# A minibinder for a DUF2267 domain-containing protein

The target is a DUF2267 domain-containing protein from Micrococcales.

Target sequence: MQFDQFVDLVAKRANVPPSRAQTLTYDTLRTLAERISGGEARDLAAQLPAELKPMLSELVEENAEDFDVDEFVRRLAERAGVNEEAAREAARAVMVTLREAVSPGEWDEITSQLSADYNELVGPAAT

Starting binder sequence: MAKKVKEKVKKVKNEKLTDKEAFKLGAEIGRELAEEVESEEELEELVEIAEEAGEELLKRGIFTAGSIPRFAFGVYVIVKLRLEKKRKQ

This is the structural model for those sequences.
Amino acid sequence: MQFDQFVDLVAKRANVPPSRAQTLTYDTLRTLAERISGGEARDLAAQLPAELKPMLSELVEENAEDFDVDEFVRRLAERAGVNEEAAREAARAVMVTLREAVSPGEWDEITSQLSADYNELVGPAAT
Amino acid sequence: MAKKVKEKVKKVKNEKLTDKEAFKLGAEIGRELAEEVESEEELEELVEIAEEAGEELLKRGIFTAGSIPRFAFGVYVIVKLRLEKKRKQ
């Protein structure tokens, strides 16, 4: 999946202009990079277009932080300057698009590091 | 910061770049300048400088109009990442 296609899908799914989708994608992937191991973040980055790789691979922390979906959303909301409802919507849009951008095996690796409360963002009902 | 961005942009070959290459050029400049940026305000100034430098590359036929925001985004992303890392304790 190319960068422009990724951003267009996020924009449609989050109902925002493409410029806003770019920054929301940055913010969500940065928050995800804090939640997953450095090794997994690098593996994920390898399957993404060049414009999305730095959020996951540049200056990556080795140790994953262990926080639940509510803290994920709070961090995203603060980072993006939006309320938590908007952050949840943005996170779902980015995560659905990410699922489509990566191999099923890579998606399984990412979700295996997430606790069950993350199903609101990554589960079948996240649409 | 403006002087270093101008020096780097002057050295760019007069060959048309894709939007992806414009992003990579921005990211490269961001890596070189990240240590000089200590605040969100300085990051905003750098992005404005990058946009102005991108207009010069457009005039030289190196960028298309879509390359300017892609170039500025490359600078923004790299510098923002390193600024965020500096603030972590």
């Amino acid at each position: 999946m190319q960068f422009d296609q990724f951003v267009d899908l996020v924009a449609k799914r989050a109902n925002v202009p493409p410029s806003r989708a770019q920054t929301l994608t940055y913010d969500t992937l940065r928050t995800l990079a804090e939640r997953i191991s450095g090794g997994e973040a690098r593996d994920l980055a390898a399957q993404l277009p060049a414009e999305l790789k730095p959020m996951l691979s540049e200056l990556v922390e080795e140790n994953a932080e262990d926080f639940d979906v509510d803290e994920f959303v709070r961090r995203l909301a603060e980072r993006a300057g939006v309320n938590e409802e908007a952050a949840r919507e943005a996170a779902r849009a980015v995560m659905v698009t990410l699922r489509e951008a990566v191999s099923p095996g890579e998606w399984d690796e990412i979700t295996s590091q997430l606790s069950a409360d993350y199903n609101e963002l990554v589960g079948p009902a996240a649409t | 910061m403006a002087k270093k961005v101008k020096e780097k942009v002057k050295k760019v070959k007069n060959e048309k770049l894709t939007d992806k290459e414009a992003f990579k050029l921005g990211a490269e400049i961001g890596r070189e300048l990240a240590e000089e940026v200590e605040s969100e305000e300085e990051l905003e100034e750098l992005v404005e400088i990058a946009e102005e430098a991108g207009e010069e590359l457009l005039k030289r036929g190196i960028f298309t109009a879509g390359s300017i925001p892609r170039f500025a985004f490359g600078v923004y992303v790299i510098v923002k990442l390193r600024l965020e890392k500096k603030r972590k304790q």

All structures and effects on binding below are a model's predictions, plausible but never measured.

## Binder helix 2 and its surroundings

For the K20E+A27V variant, predicted affinity rose sharply over the starting binder. Both mutations lay in binder helix 2. Lys20 had only grazed target Ala50 and Glu51, whereas Glu20 settled against Ala50, and binder Phe73 gained a contact with target Met55. Neither alanine nor valine at binder position 27 touched the target steadily, so any effect there was presumably indirect. The credit could not be divided, and both mutations were carried forward as the working design.

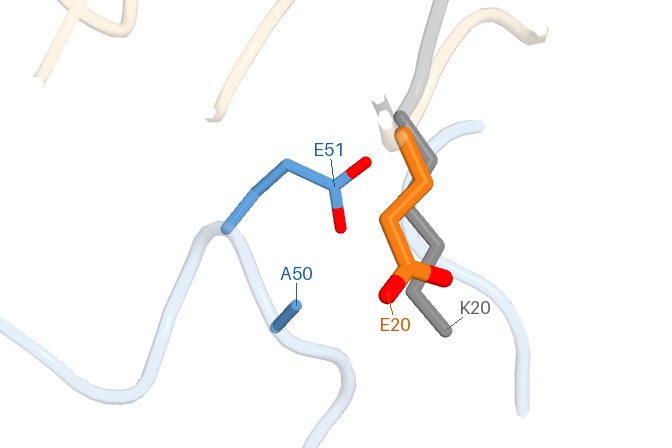
K20E beside target Ala50 and Glu51, with the old side chain in gray, the new one in orange and target residues in blue. These views use one predicted model apiece and draw its polar contacts as dashes; the description keeps to bonds found in a majority of the models.

What F23Y+E84S did to predicted binding was weaken it greatly. In the working design, Phe23 lay against target Glu51 and Pro54, while Glu84, in helix 4, formed salt bridges with target Arg30 and Arg79. The variant could not be placed reliably on the target. Either the added hydroxyl or the lost charge might have been responsible, and the pair was dropped.

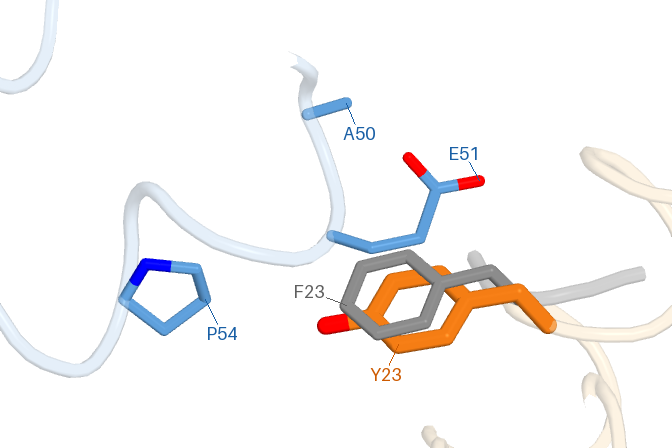
F23Y with target Ala50, Glu51 and Pro54.

Following D19R, computed affinity decreased relative to the working design. Binder Asp19 had sat near the like charge of target Asp4, and arginine turned that pairing into a salt bridge, although binder Lys80 lost its own bridge to target Asp27. The contacts did not clearly explain the decline, a reminder that fixing an apparent repulsion need not improve a design. Asp19 stayed.

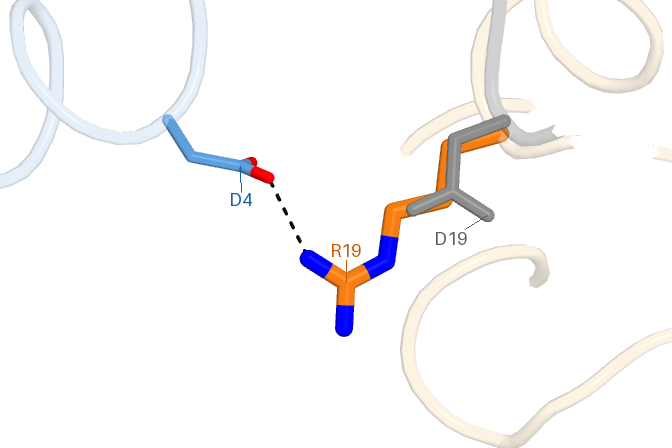
D19R next to target Asp4.

## Along binder helix 4

The call for R70V was that predicted binding went down. Binder Arg70 had rested against target Phe3 and Glu51 while forming salt bridges with Asp4 and Glu51. Valine kept only the Phe3 contact, and the bridge from binder Lys80 to target Asp27 also disappeared. A short, neutral side chain probably could not serve this mixed aromatic and acidic patch, so arginine was retained.

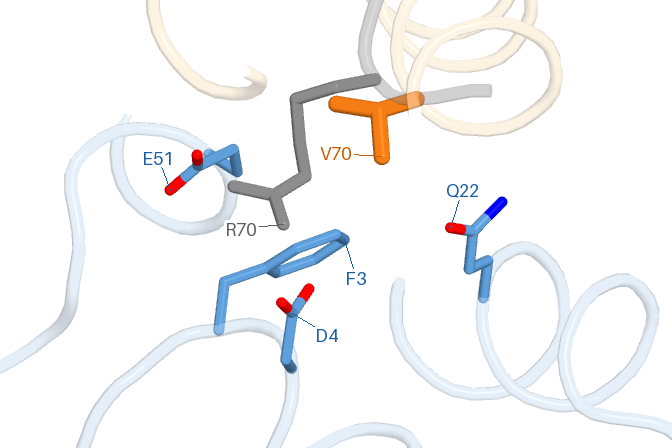
R70V among target Phe3, Asp4, Gln22 and Glu51.

After V77E, the expected affinity was much lower, and the model found no dependable binding arrangement. Binder Val77 had nestled against target Tyr26 and Pro54. Burying a carboxylate between those rings would mean stripping away its water with little in return, a likely reason for the loss. The working design kept valine.

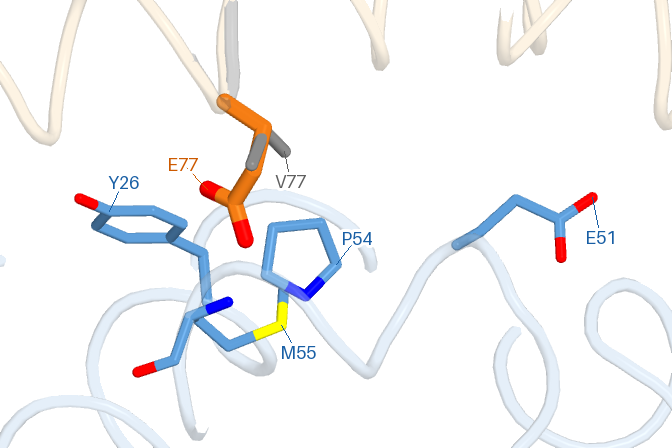
V77E laid onto the earlier design's pose, with target Tyr26, Glu51, Pro54 and Met55.

For the Y76V variant, predicted affinity fell far below that of the working design. Binder Tyr76 had covered target Thr23 and Tyr26, but valine made no steady contact. Binder Phe73 also left target Phe3, and binder Leu81 lost both its packing and its backbone hydrogen bond with target Tyr26. New contacts with target Tyr26, Glu58 and Leu59 did not compensate. A large ring at position 76 seemed to steady the helix, and valine was rejected.

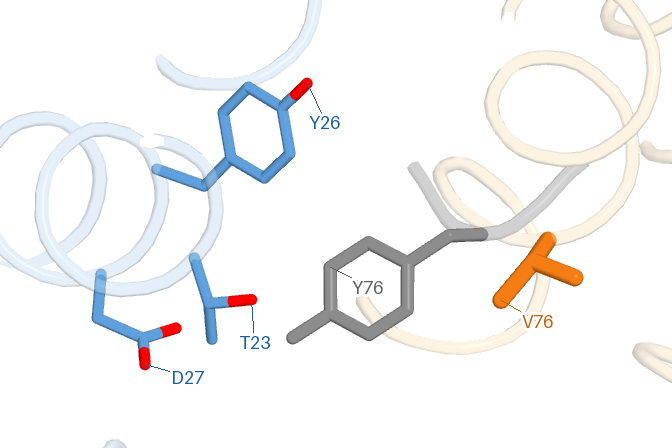
Y76V facing target Thr23, Tyr26 and Asp27.

The modelled effect of E84D was to weaken binding severely. Aspartate carries the same charge as glutamate but is one methylene shorter, and binder Asp84 merely brushed target Tyr26 instead of bridging to Arg30 and Arg79. Binder Tyr76 and Lys80 also let go of target Tyr26 and Asp27, respectively. Reach evidently mattered along with charge, and Glu84 remained.

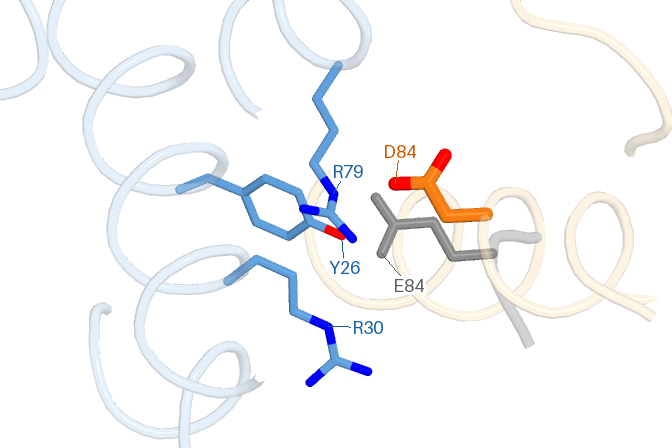
E84D near target Tyr26, Arg30 and Arg79.

With the working design as reference, predicted affinity decreased steeply following P69V+R70K. Binder position 69 only skimmed target Gln22, whether proline or valine. Lys70 preserved the Phe3 contact and the salt bridges to target Asp4 and Glu51, losing just the packing against Glu51. So small a contact change hardly explained the result. Replacing proline may have altered the helix, or arginine's broad guanidinium group may have mattered. Neither mutation was kept.

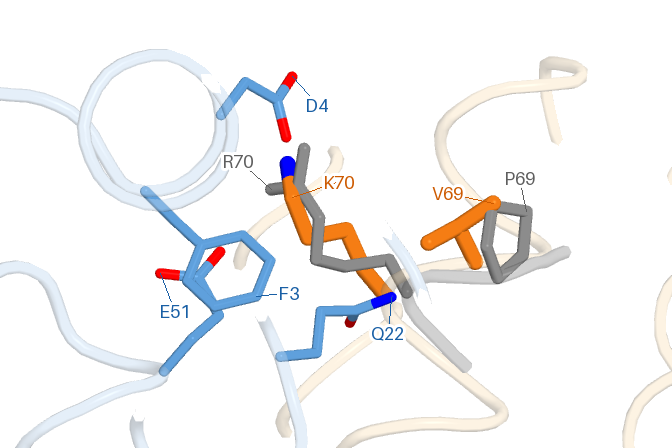
P69V+R70K with target Phe3, Asp4, Gln22 and Glu51.

For F73M, the computed verdict was weaker binding. Binder Phe73 had touched target Phe3, Gln22, Glu51 and Met55. Methionine held on to Phe3 and Glu51 and reached Tyr26, but gave up the others, while binder Tyr76 slipped off target Thr23 and Tyr26. A flexible chain probably filled this space less well than a flat, rigid ring, so phenylalanine stayed.

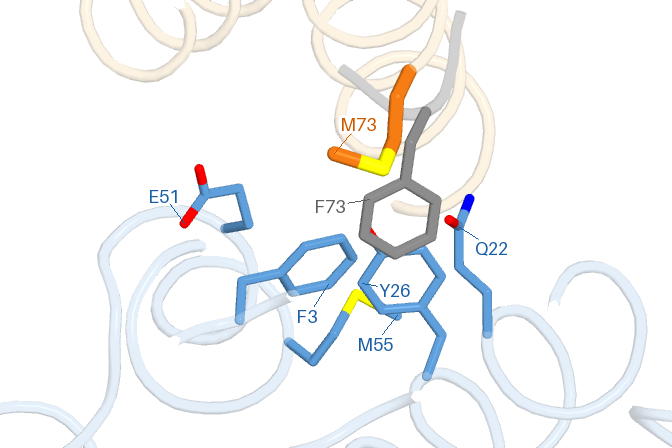
F73M surrounded by target Phe3, Gln22, Tyr26, Glu51 and Met55.

## Across both contact helices

After F23L+K88L, predicted affinity was far lower, with no trustworthy model of the complex. The variant removed the binder's Phe23 ring from target Glu51 and Pro54. It also removed Lys88, which had formed a salt bridge with target Glu34 despite lying near the positive Arg30 and Arg79. Relieving that repulsion apparently did not make up for what was lost, though the two effects could not be separated. The pair was discarded.

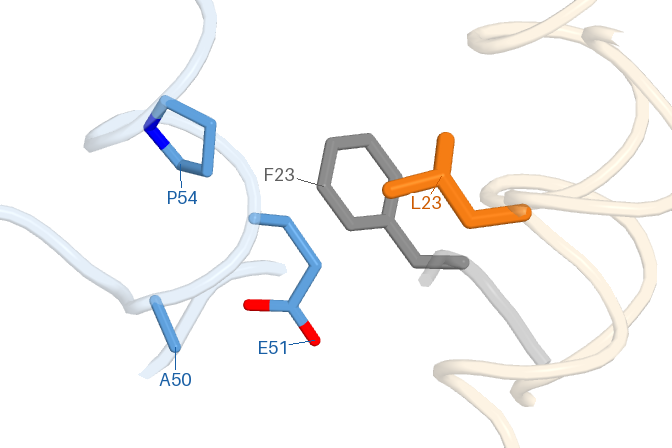
F23L beside target Ala50, Glu51 and Pro54.

For the E20A+R70L variant, expected affinity dropped drastically, and its position on the target was uncertain. Alanine shortened the binder side chain that had met target Ala50, and leucine could not reproduce Arg70's salt bridges to target Asp4 and Glu51. This agreed with R70V in suggesting a need for positive charge, although E20A may have added to the damage. The working design was unchanged.

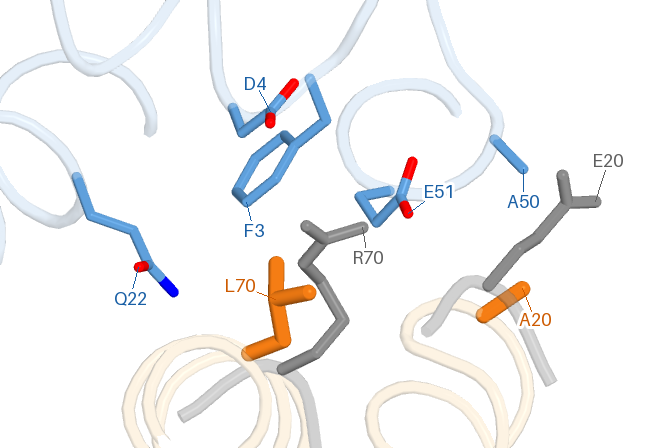
E20A+R70L with target Phe3, Asp4, Gln22, Ala50 and Glu51.

What F73V+K85I did in the model was weaken binding greatly, leaving no credible bound arrangement. Binder Phe73 had filled the space by target Phe3 and Met55, and binder Lys85 had leaned on target Leu59. Valine was probably too small to replace the ring, and both new residues branch at the beta carbon, which helices tend to disfavor. Neither could be blamed alone, and neither was adopted.

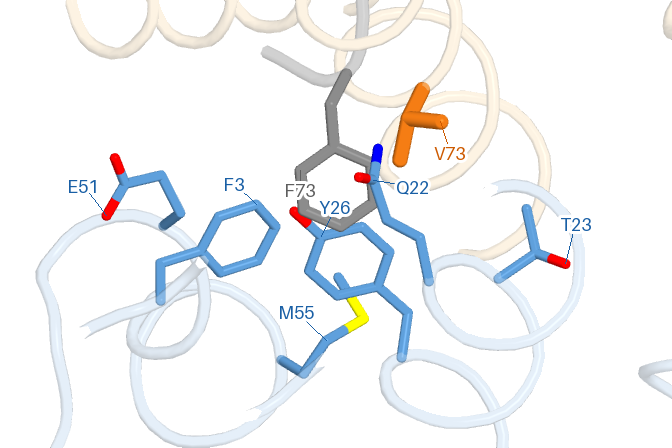
F73V amid target Phe3, Gln22, Tyr26, Glu51 and Met55.

Predicted affinity following F73K+E84Q decreased sharply against the working design, and again the binder could not be docked with confidence. Lysine put a charge where the binder's ring had met target Phe3 and Met55. Glutamine kept the length of binder Glu84 but not the charge that paired with target Arg30 and Arg79. Either mismatch might have sufficed, and both mutations were set aside.

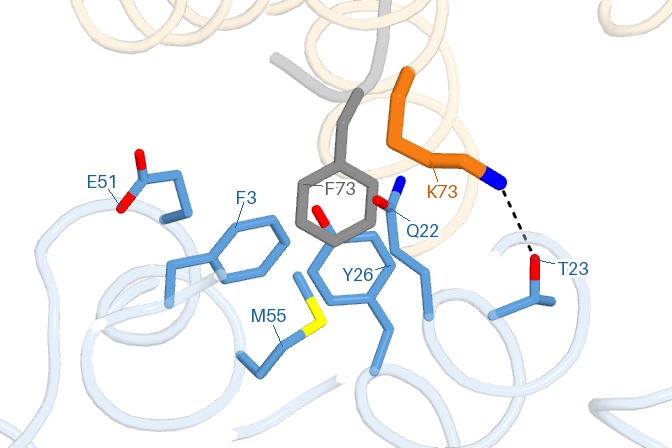
F73K amid target Phe3, Gln22, Tyr26, Glu51 and Met55.

The prediction for E20F+R70K was that binding went far down. Binder Phe20 touched target Glu51 as well as Ala50, while Lys70 kept Phe3 and the Asp4 salt bridge but lost Glu51 entirely. Binder Phe73 shifted from target Met55 to Tyr26. The new ring may have displaced lysine from Glu51, or lysine may simply have been a poor substitute for arginine. Glu20 and Arg70 were retained.

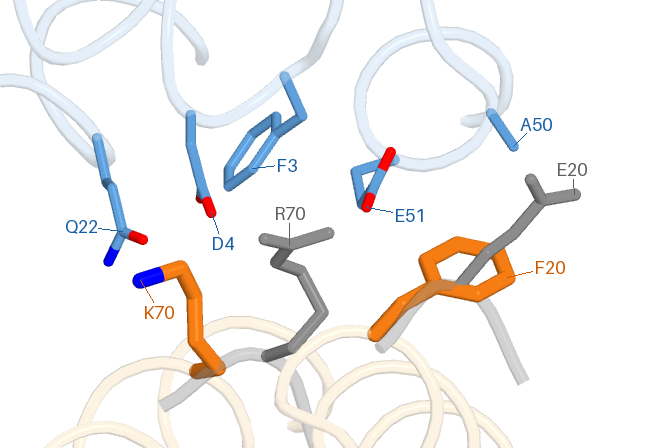
E20F+R70K around target Phe3, Asp4, Ala50 and Glu51.

## Around target Tyr26 and Arg30

After Y76W, the predicted affinity was much higher. Binder Trp76 lay on the same target residues as tyrosine had, Thr23 and Tyr26, and its larger indole ring presumably covered them more fully. That reading also fit the loss seen with valine. Binder Ile78 gained a contact with target Glu58, while the links from binder Phe73 to target Met55 and from binder Lys80 to target Asp27 lapsed, suggesting that neither was essential. This variant became the working design.

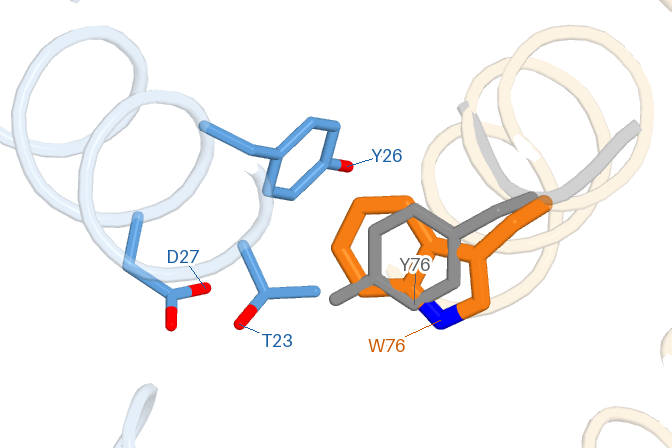
Y76W against target Thr23, Tyr26 and Asp27.

For the R70T+E84K variant, computed affinity fell far below the new working design's, and no reliable complex emerged. Threonine removed the binder's positive partner for target Asp4 and Glu51. Lysine replaced binder Glu84, which had touched target Tyr26 and bridged to Arg30 and Arg79, with a charge those arginines should repel. Disrupting both charged sites probably left the helix poorly anchored, and the pair was rejected.

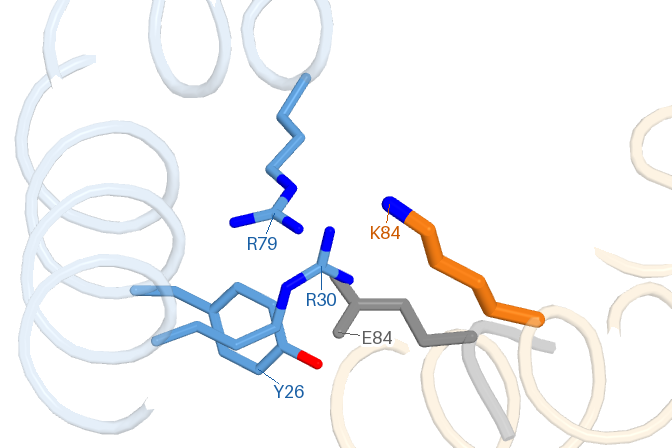
E84K by target Tyr26, Arg30 and Arg79.

The expected effect of L81Y was to weaken binding greatly. Binder Leu81 had sat among target Tyr26, Arg30, Pro54, Met55, Glu58 and Leu59, with a backbone hydrogen bond to Tyr26. Tyrosine kept only Arg30 and Leu59. Binder Val77 lost target Pro54 and Met55, and binder Ile78 lost Glu58, while new contacts with target Arg79 did not compensate. The ring seemed too bulky for the pocket, so leucine stayed.

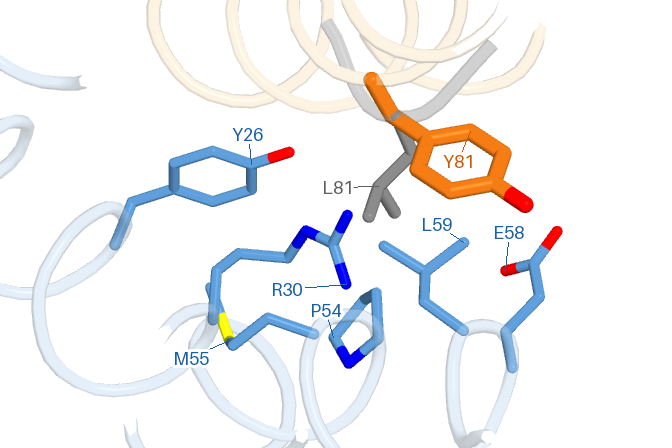
L81Y with target Tyr26, Arg30, Pro54, Met55, Glu58 and Leu59.

Following R82Y+E84D, modelled affinity decreased relative to the working design. Binder Arg82 had no steady target contact in that design, and tyrosine added one with target Leu59. Binder Asp84 hydrogen-bonded to target Tyr26 but again missed Arg30 and Arg79, the likely cost. The decline was milder than for E84D alone, but Trp76 was now present too, so Tyr82 could not be credited. The pair was not carried forward.

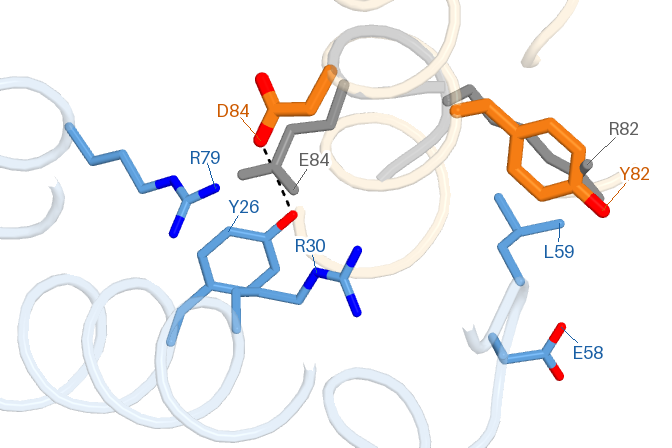
R82Y+E84D near target Tyr26, Arg30, Glu58, Leu59 and Arg79.

The call for W76T+L81W was that predicted binding dropped steeply. Binder Thr76 made no steady contact with target Thr23 or Tyr26, and binder Trp81, like tyrosine before it, held only target Arg30 and Leu59. Binder Val77, Glu84 and Lys85 lost their links to target Pro54, Arg30 and Leu59, respectively. The variant appeared to combine too little bulk at 76 with too much at 81, and it was dropped.

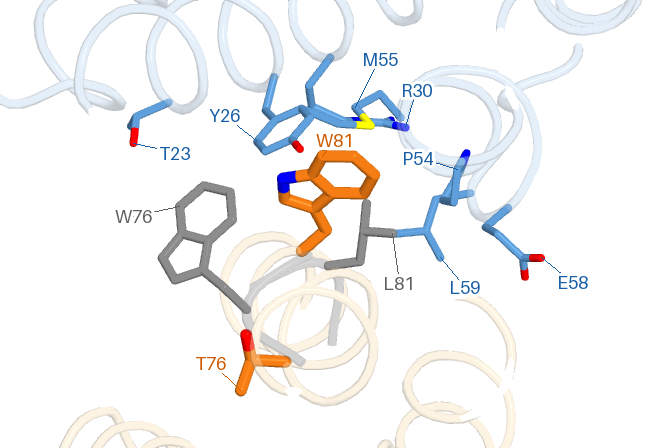
W76T+L81W with target Thr23, Tyr26, Arg30, Pro54, Met55 and Leu59.

## The binder and its interface

The best design was K20E+A27V+Y76W, with a confidently modelled interface and predicted binding far stronger than the starting binder's.

Its sequence: MAKKVKEKVKKVKNEKLTDEEAFKLGVEIGRELAEEVESEEELEELVEIAEEAGEELLKRGIFTAGSIPRFAFGVWVIVKLRLEKKRKQ

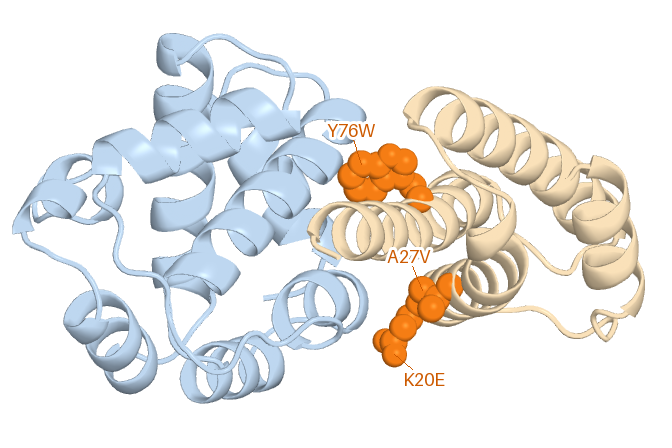
The whole final complex, with the target in pale blue, the binder in pale orange and the side chains that differ from the start as orange spheres.

The predictions favored a binder whose helix 4 laid a closely fitted nonpolar face on the target. That meant phenylalanine at binder position 73 against target Phe3, and a large aromatic at 76, best tryptophan, over target Thr23 and Tyr26. It also meant compact aliphatic residues, Val77 and Leu81, against target Tyr26, Pro54 and Met55.

Long charged side chains were favored on either side of that face: binder Arg70 for target Asp4 and Glu51, and binder Glu84 for target Arg30 and Arg79. In helix 2, the preferred design had Phe23 by target Pro54, Glu20 by target Ala50, and Val27, though none of these was tested alone.

The predictions argued against small residues at binder position 76, charge at 77, aromatic rings at 81, loss of the ring at 73, and shortening or neutralizing the side chains at 70 and 84. Extra contacts at the margin, such as a salt bridge from position 19, were not enough to improve a design.